# Designing a minibinder against 8-oxo-dGTP diphosphatase

The target is 8-oxo-dGTP diphosphatase from Actinomycetes.

Target sequence: MTRYKACIDVHLILRRADEILLGQRQNTGYADGCWHLPSGHTEDSEPATGALIREAAEEIGVRIDPAEVRFTHLMHHRTNEGRIALFFEVTRWSGEIVNTEPDKCTGWHWYPLTALPDQMIPYAAEALHHYLKGDVYAERGWEQP

Starting binder: HRSPSERRFNRRARELLERAAAATDPEERERLYREGYSAVQVFVEEAHNFRGASGEHDSEILEAAARRGPEEGRRYLFELLDRFDREDQQQQ

In silico complex, binder last:
Amino acid sequence: MTRYKACIDVHLILRRADEILLGQRQNTGYADGCWHLPSGHTEDSEPATGALIREAAEEIGVRIDPAEVRFTHLMHHRTNEGRIALFFEVTRWSGEIVNTEPDKCTGWHWYPLTALPDQMIPYAAEALHHYLKGDVYAERGWEQP
Amino acid sequence: HRSPSERRFNRRARELLERAAAATDPEERERLYREGYSAVQVFVEEAHNFRGASGEHDSEILEAAARRGPEEGRRYLFELLDRFDREDQQQQ
């Protein structure tokens, strides 16, 4: 039998004071109308921080110095048969935020960490609460009936 | 036992699908249906995460709804939501 494999996803907590950047999905065929962090899969042959910087440029047009990337939280969640979600905080970057895929995202907006939108993707909302508490690790969706 | 996220997305899905059923403008009906469908997807994903339940049959129903338009697809989606509601009642 083959070994179980989990996807590694990176998530950007782009932070300005007590606000973070969130985008709203549209016309993607999945979770449309939900808010999420700039994020994406790691690719073959790249480390997680490299994927984070690449995704930031691709989705919101900003450039991030690797020295500014701070790991904050890891969530092992059961969504889609198990994923490792890594969360990185960045408070300094270059370039202006732009919506690079307007057909698939309504826009990127700053939200207070204490007032996240109701229709945020559930695992990411939970991970942000962990991030605020300073939790380094969490598991989600592994409770058995 | 339904989690808070399951309750939120079930409610959102039902509200959107009911509005789609009542809409007279075809473009609005299609838009509401697509948003309702997406809310059902998130609900089912959350239910599988928290219950450990098999999702094999649920995925087939979602695909069938996606292939049908908003009028017939809504029936599949409501039947799916209603089945989860019945299962939740039986576990109480």
């Amino acid at each position: 039998m083959t070994r179980y494999k989990a996807c590694i996803d990176v998530h950007l907590i782009l932070r300005r004071a007590d606000e973070i950047l969130l985008g709203q999905r549209q016309n993607t065929g999945y979770a449309d109308g939900c808010w999420h962090l700039p994020s994406g899969h790691t690719e073959d042959s790249e480390p997680a921080t490299g994927a984070l910087i690449r995704e930031a440029a691709e989705e919101i047009g900003v450039r991030i110095d690797p020295a500014e990337v701070r790991f904050t939280h890891l969530m092992h969640h059961r969504t889609n048969e198990g994923r490792i979600a890594l969360f990185f905080e960045v408070t300094r970057w270059s370039g202006e935020i732009v919506n690079t895929e307007p057909d698939k995202c309504t826009g990127w907006h700053w939200y207070p960490l204490t007032a996240l939108p109701d229709q945020m993707i559930p695992y990411a909302a939970e991970a942000l609460h962990h991030y605020l508490k300073g939790d380094v690790y969490a598991e989600r969706g592994w409770e058995q009936p | 036992h339904r989690s808070p996220s399951e309750r939120r997305f079930n409610r959102r899905a039902r509200e959107l699908l009911e509005r789609a059923a009542a809409a007279t403008d075809p473009e609005e009906r299609e838009r509401l249906y697509r948003e309702g469908y997406s809310a059902v997807q998130v609900f089912v994903e959350e239910a599988h995460n928290f219950r450990g339940a098999s999702g094999e049959h649920d995925s087939e129903i979602l695909e069938a709804a996606a292939r049908r338009g908003p009028e017939e697809g809504r029936r599949y989606l409501f039947e799916l939501l209603d089945r989860f509601d019945r299962e939740d009642q039986q576990q109480q």

All structures here are computed, and every effect on binding is an estimate that no experiment has tested.

## Mutant 1

Q: After Q41W+V42M+N49Q, is the binder predicted to bind more or less avidly?

A: Far less avidly, it seems. In the starting design, our first baseline, all three binder positions lie in helix 2. Q41 hydrogen-bonds to the backbone of target G29, V42 rests against target A31 and P122, and N49 hydrogen-bonds to target T79. The larger replacements may crowd this face, but with no reliable placement for the mutant, we cannot single one out.

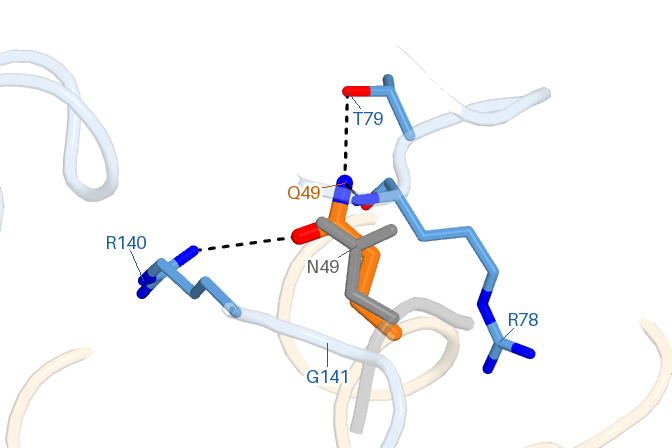
N49Q near target R78, T79, R140 and G141, with the old side chain gray, the new one orange and target residues blue. Only one of the repeated predictions is pictured each time, with dashes for its possible hydrogen bonds; only those that persist from model to model count as bonds in the text.

## Mutant 2

Q: Would you expect R8Q+F9T+G52D to push the modeled affinity up or down?

A: Sharply down. Binder R8 and G52 only graze the target, whereas F9, in helix 1, lies against target C34 and P122. Losing that hydrophobic ring is a plausible cause, though three things change and the mutant's position is uncertain.

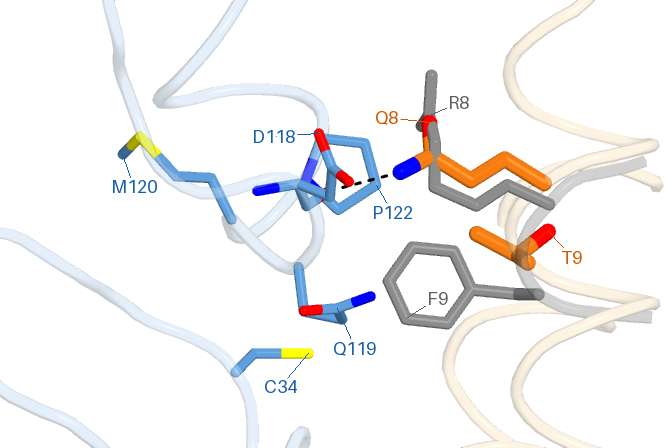
F9T and R8Q with target C34, D118, Q119, M120 and P122.

## Mutant 3

Q: Could F9V+Q41S give the binder a tighter predicted hold?

A: No, a much looser one, with no dependable docking. Valine is hydrophobic but lacks phenylalanine's reach toward target C34 and P122, and serine is probably too short for glutamine's bond to target G29. Either loss could matter.

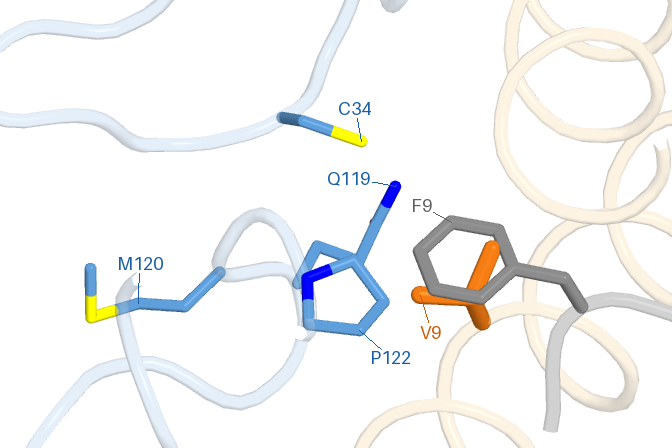
F9V beside target C34, Q119, M120 and P122.

## Mutant 4

Q: With S5Y+E35L, does the modeled binder bind more or less avidly?

A: More avidly, it seems, and this becomes the baseline. In helix 1, binder S5 touches only target P122. Tyrosine extends along that target helix to A125 and E126, and hydrogen-bonds to E126. In binder helix 2, L35 meets target D32, where E35 has no lasting contact. Removing a negative charge near that aspartate may help, so the replacements share the credit.

Elsewhere, binder R8 gains a hydrogen bond to the backbone of target D118, R12 gains one to target Q119, and F50 settles against target G141.

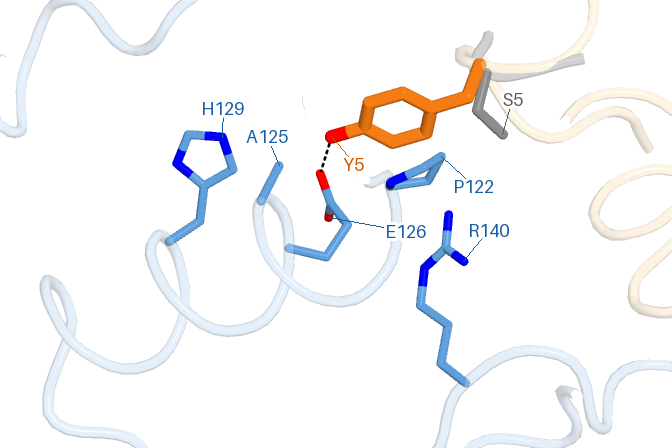
S5Y with target P122, A125, E126, H129 and R140.

## Mutant 5

Q: In your opinion, does E15D move the predicted affinity up or down?

A: Neither direction, it seems. This helix 1 position keeps its charge, and neither side chain steadily touches the target. We keep E15.

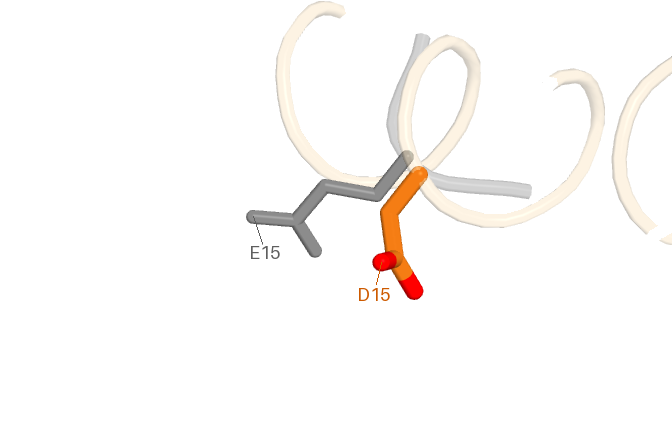
E15D, with no target residue close enough to draw.

## Mutant 6

Q: Could Y33F tighten the binder's computed hold?

A: No, the hold stays similar. The replacement removes a hydroxyl from a helix 2 ring that makes no regular target contact in either form. The baseline stands.

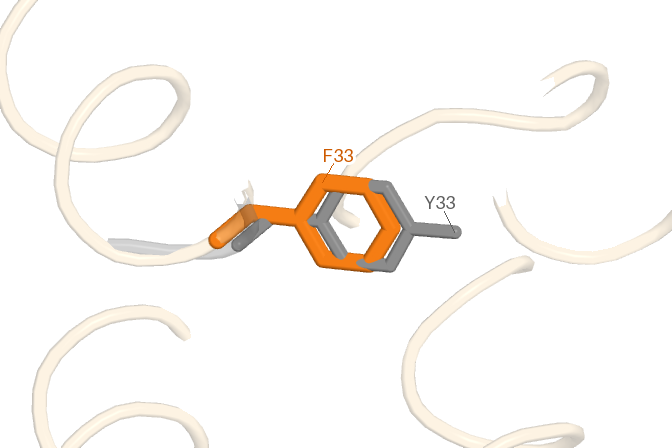
Y33F, with no target residue near enough to show.

## Mutant 7

Q: After S38G+A53L+S54D, should we expect more or less avid binding?

A: More avid in the model, so all three enter the baseline. Binder S38, in helix 2, lies against target A31 and D32 and hydrogen-bonds to the D32 backbone; glycine merely brushes them. Binder loop positions 53 and 54 have no steady target contact before or after. The contacts do not explain this gain.

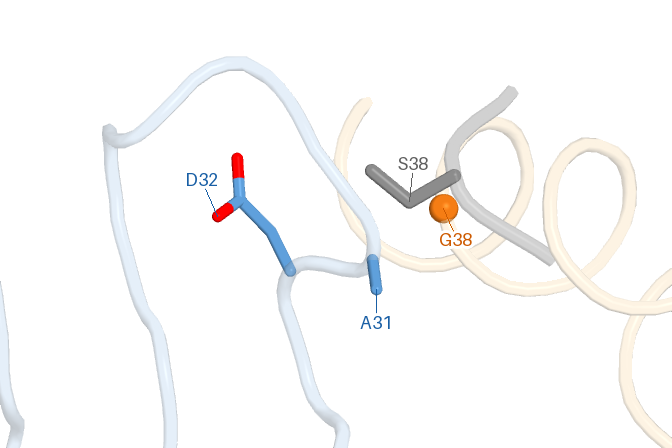
S38G next to target A31 and D32.

## Mutant 8

Q: Which way would you say R8K pushes the computed affinity?

A: Neither way, apparently. Binder R8 hydrogen-bonds to the backbone of target D118, while lysine keeps the charge but hardly reaches that residue. The bond looks dispensable here, though the baseline retains R8.

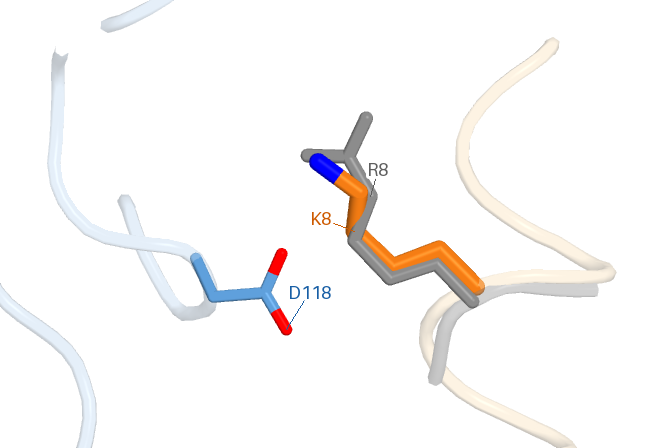
R8K beside target D118.

## Mutant 9

Q: Might F9R+L35T give a tighter hold in the model?

A: No, a far looser hold, and no trustworthy placement. Binder F9 now contacts target C34, Q119 and P122, and arginine would bring a charge into that largely nonpolar spot. Binder L35 only skims target D32 and G33, which makes F9R the likelier cause.

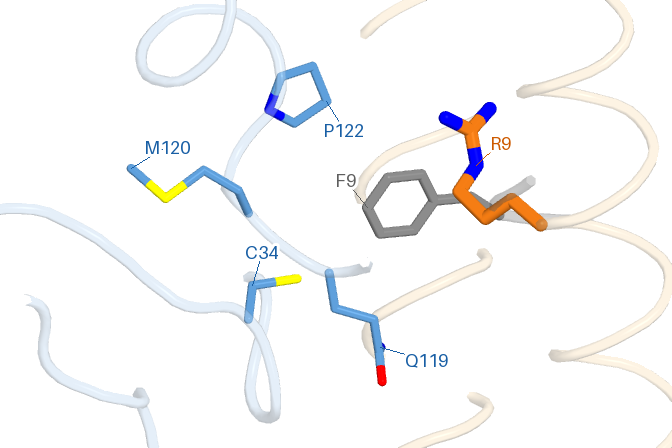
F9R overlaid on the baseline's pose, with target C34, Q119, M120 and P122.

## Mutant 10

Q: Does L35M+E46L make predicted binding more or less avid?

A: Much less avid, it seems; the mutant finds no convincing pose. Binder E46, in helix 2, touches target P122 and forms a salt bridge with target R140. Leucine cannot pair with that charge, which probably matters more than the change at peripheral binder position 35.

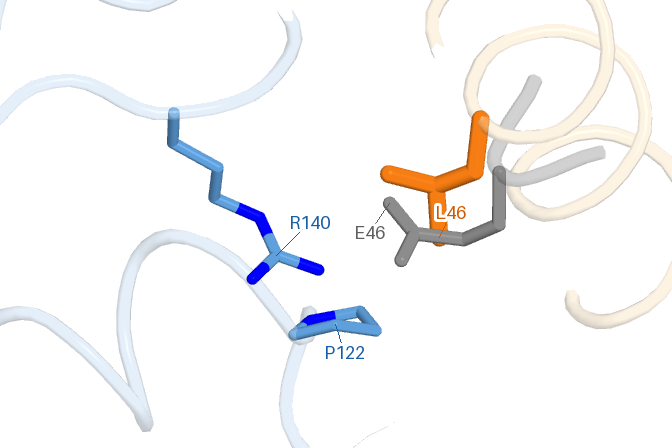
E46L with target P122 and R140.

## Mutant 11

Q: What is your view: does E46D+F50A send the modeled affinity up or down?

A: Far down. Binder D46 keeps both the P122 contact and the R140 salt bridge on the target. At the end of helix 2, A50 gives up phenylalanine's contacts with target R140, G141 and E143. The shorter acid or the missing ring could be responsible; this mutant cannot separate them.

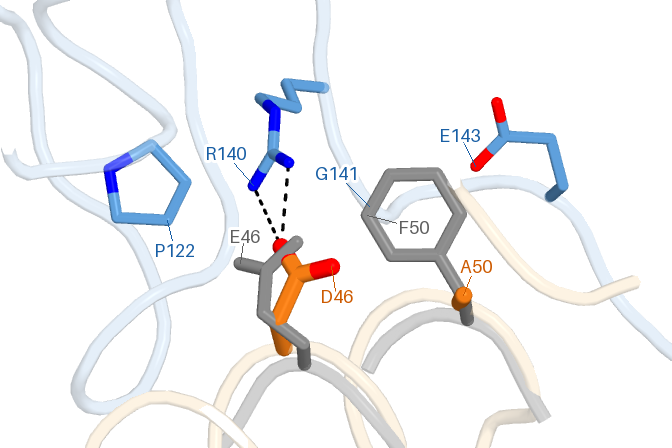
E46D and F50A with target P122, R140, G141 and E143.

## Mutant 12

Q: Could R12W strengthen the predicted hold?

A: No, it loosens greatly. Binder R12, in helix 1, lies against target Q119 and hydrogen-bonds to it. Tryptophan touches target D118 and Q119 but loses that bond. Binder R8 also loses its bond to target D118, and binder F50 leaves target R140. A flexible, positive side chain seems to suit this polar loop better than a bulky ring.

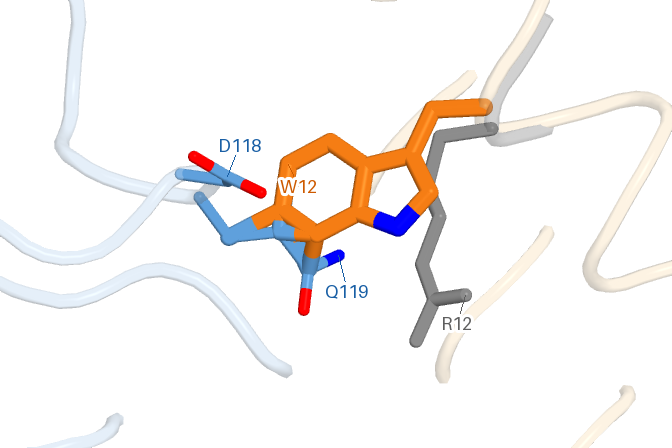
R12W beside target D118 and Q119.

## Mutant 13

Q: After R12A+E45M+E46K, is modeled binding more or less avid?

A: Far less, it seems, with no credible docking. The replacements remove the groups behind three polar links: binder R12 to target Q119, binder E45 to target Y30, and binder E46 to target R140. Lysine may also repel R140. We cannot apportion the loss.

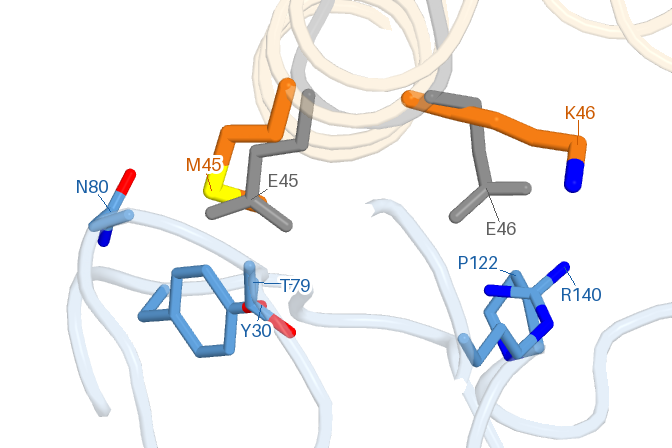
E45M and E46K overlaid on the baseline's pose, with target Y30, T79, N80, P122 and R140.

## Mutant 14

Q: Would you put the predicted affinity up or down with F9W+R34Y+L35K?

A: A long way down. Binder W9 meets the same target residues as F9, namely C34, Q119 and P122, while binder positions 34 and 35 still only graze the area around target D32. However, binder Y5 loses its hydrogen bond to target E126. The larger ring may nudge helix 1, though the contacts explain little of so large a drop.

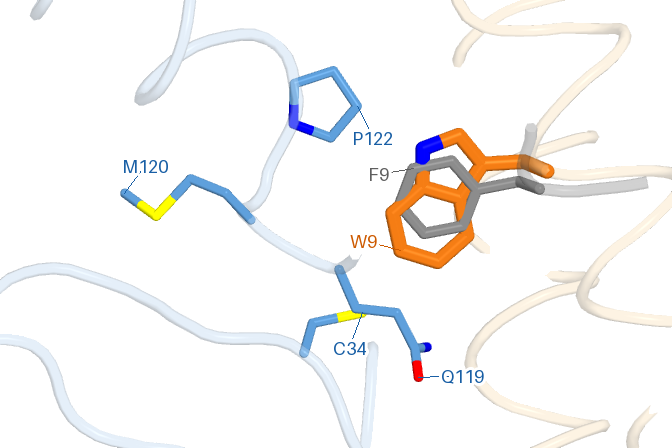
F9W with target C34, Q119, M120 and P122.

## Mutant 15

Q: Could F50A alone give a tighter computed hold?

A: Yes, a tighter hold, and a new baseline. The binder's ring lies against target R140, G141 and E143, whereas alanine scarcely touches E143. Perhaps a large hydrophobic group fits this charged surface poorly. The result also points to E46D as the trouble in mutant 11: glutamate's length seems to matter even when the salt bridge survives.

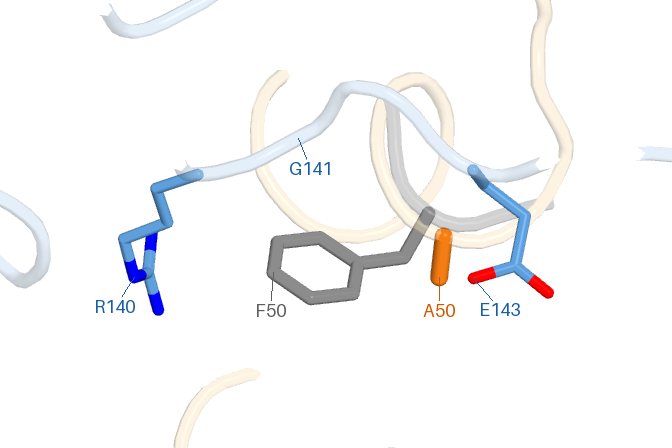
F50A near target R140, G141 and E143.

## Mutant 16

Q: With Y5V+N49L+H57E, is the binder expected to bind more or less avidly?

A: Apparently neither, so the baseline stays. Binder V5 keeps target P122 but loses A125 and E126, hydrogen bond included. Binder N49 now touches only target G141, and leucine adds R78 and R140. Binder loop position 57 makes no steady contact either way. A loss and a gain may be cancelling.

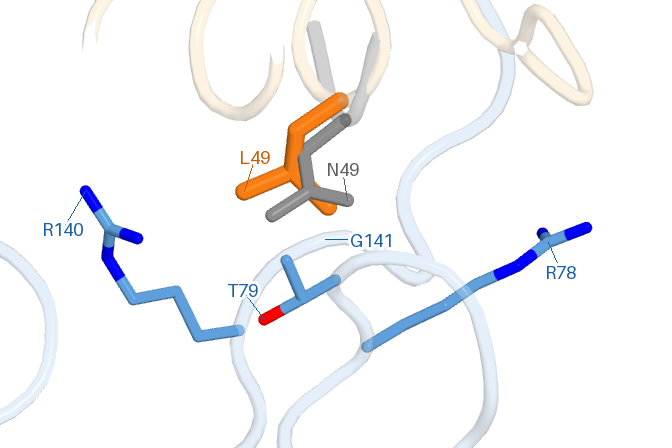
N49L with target R78, T79, R140 and G141.

## Mutant 17

Q: Do you think E45A+N49L+H57E raises or lowers the predicted affinity?

A: It lowers it steeply. Binder A45 still touches target Y30 but loses glutamate's hydrogen bond to it and the contact with target T79. The binder shifts, and L49 now meets target T79 and N80. Binder Y5 trades target P122 and its E126 bond for H129, and binder R8 loses its D118 bond. New contacts, binder E6 with target R140 and binder F9 with target M120, do not compensate. Since mutant 16 tolerates the other two replacements, E45A is the main suspect, although position 5 also differs.

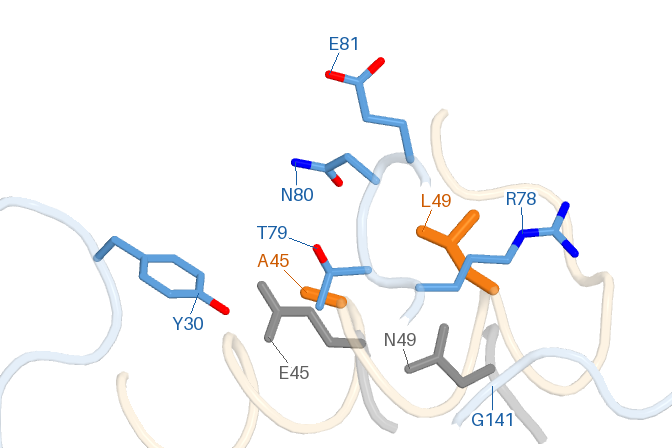
N49L and E45A with target Y30, R78, T79, N80, E81 and G141.

## What this target wants

The best design is mutant 15, which carries S5Y+E35L+S38G+F50A+A53L+S54D. It has a confidently modeled interface and is predicted to bind far better than the start.

Final binder: HRSPYERRFNRRARELLERAAAATDPEERERLYRLGYGAVQVFVEEAHNARGLDGEHDSEILEAAARRGPEEGRRYLFELLDRFDREDQQQQ

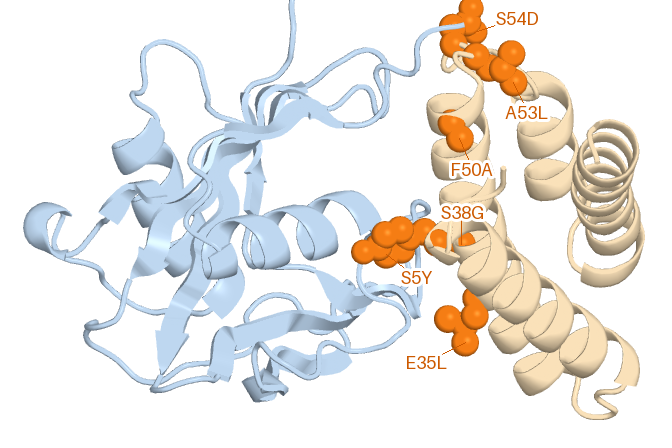
The final complex, with the target pale blue, the binder pale orange and side chains that differ from the start as orange spheres.

The predictions favor two binder helices meeting over target P122. On helix 1, they favor phenylalanine at 9 against target C34, Q119 and P122, and arginine at 12 beside target Q119. Tyrosine at 5 usefully reaches target E126, though it may not be essential, and position 8 accepts arginine or lysine.

On helix 2, the favored design keeps Q41 bonding to the backbone of target G29 and A31, and compact V42 against target A31 and P122; neither is tested alone. Two binder glutamates appear central: E45 hydrogen-bonds to target Y30, and E46 pairs with target R140. At binder position 50, alanine is preferred to phenylalanine.

The predictions argue against a bulky ring at 12 and against shortening, neutralizing or reversing the acid at 46. Every mutant that replaces F9 or E45 also fares much worse, though always alongside other replacements. More contact is not automatically better: the models reward side chains whose length and charge suit their target neighbors.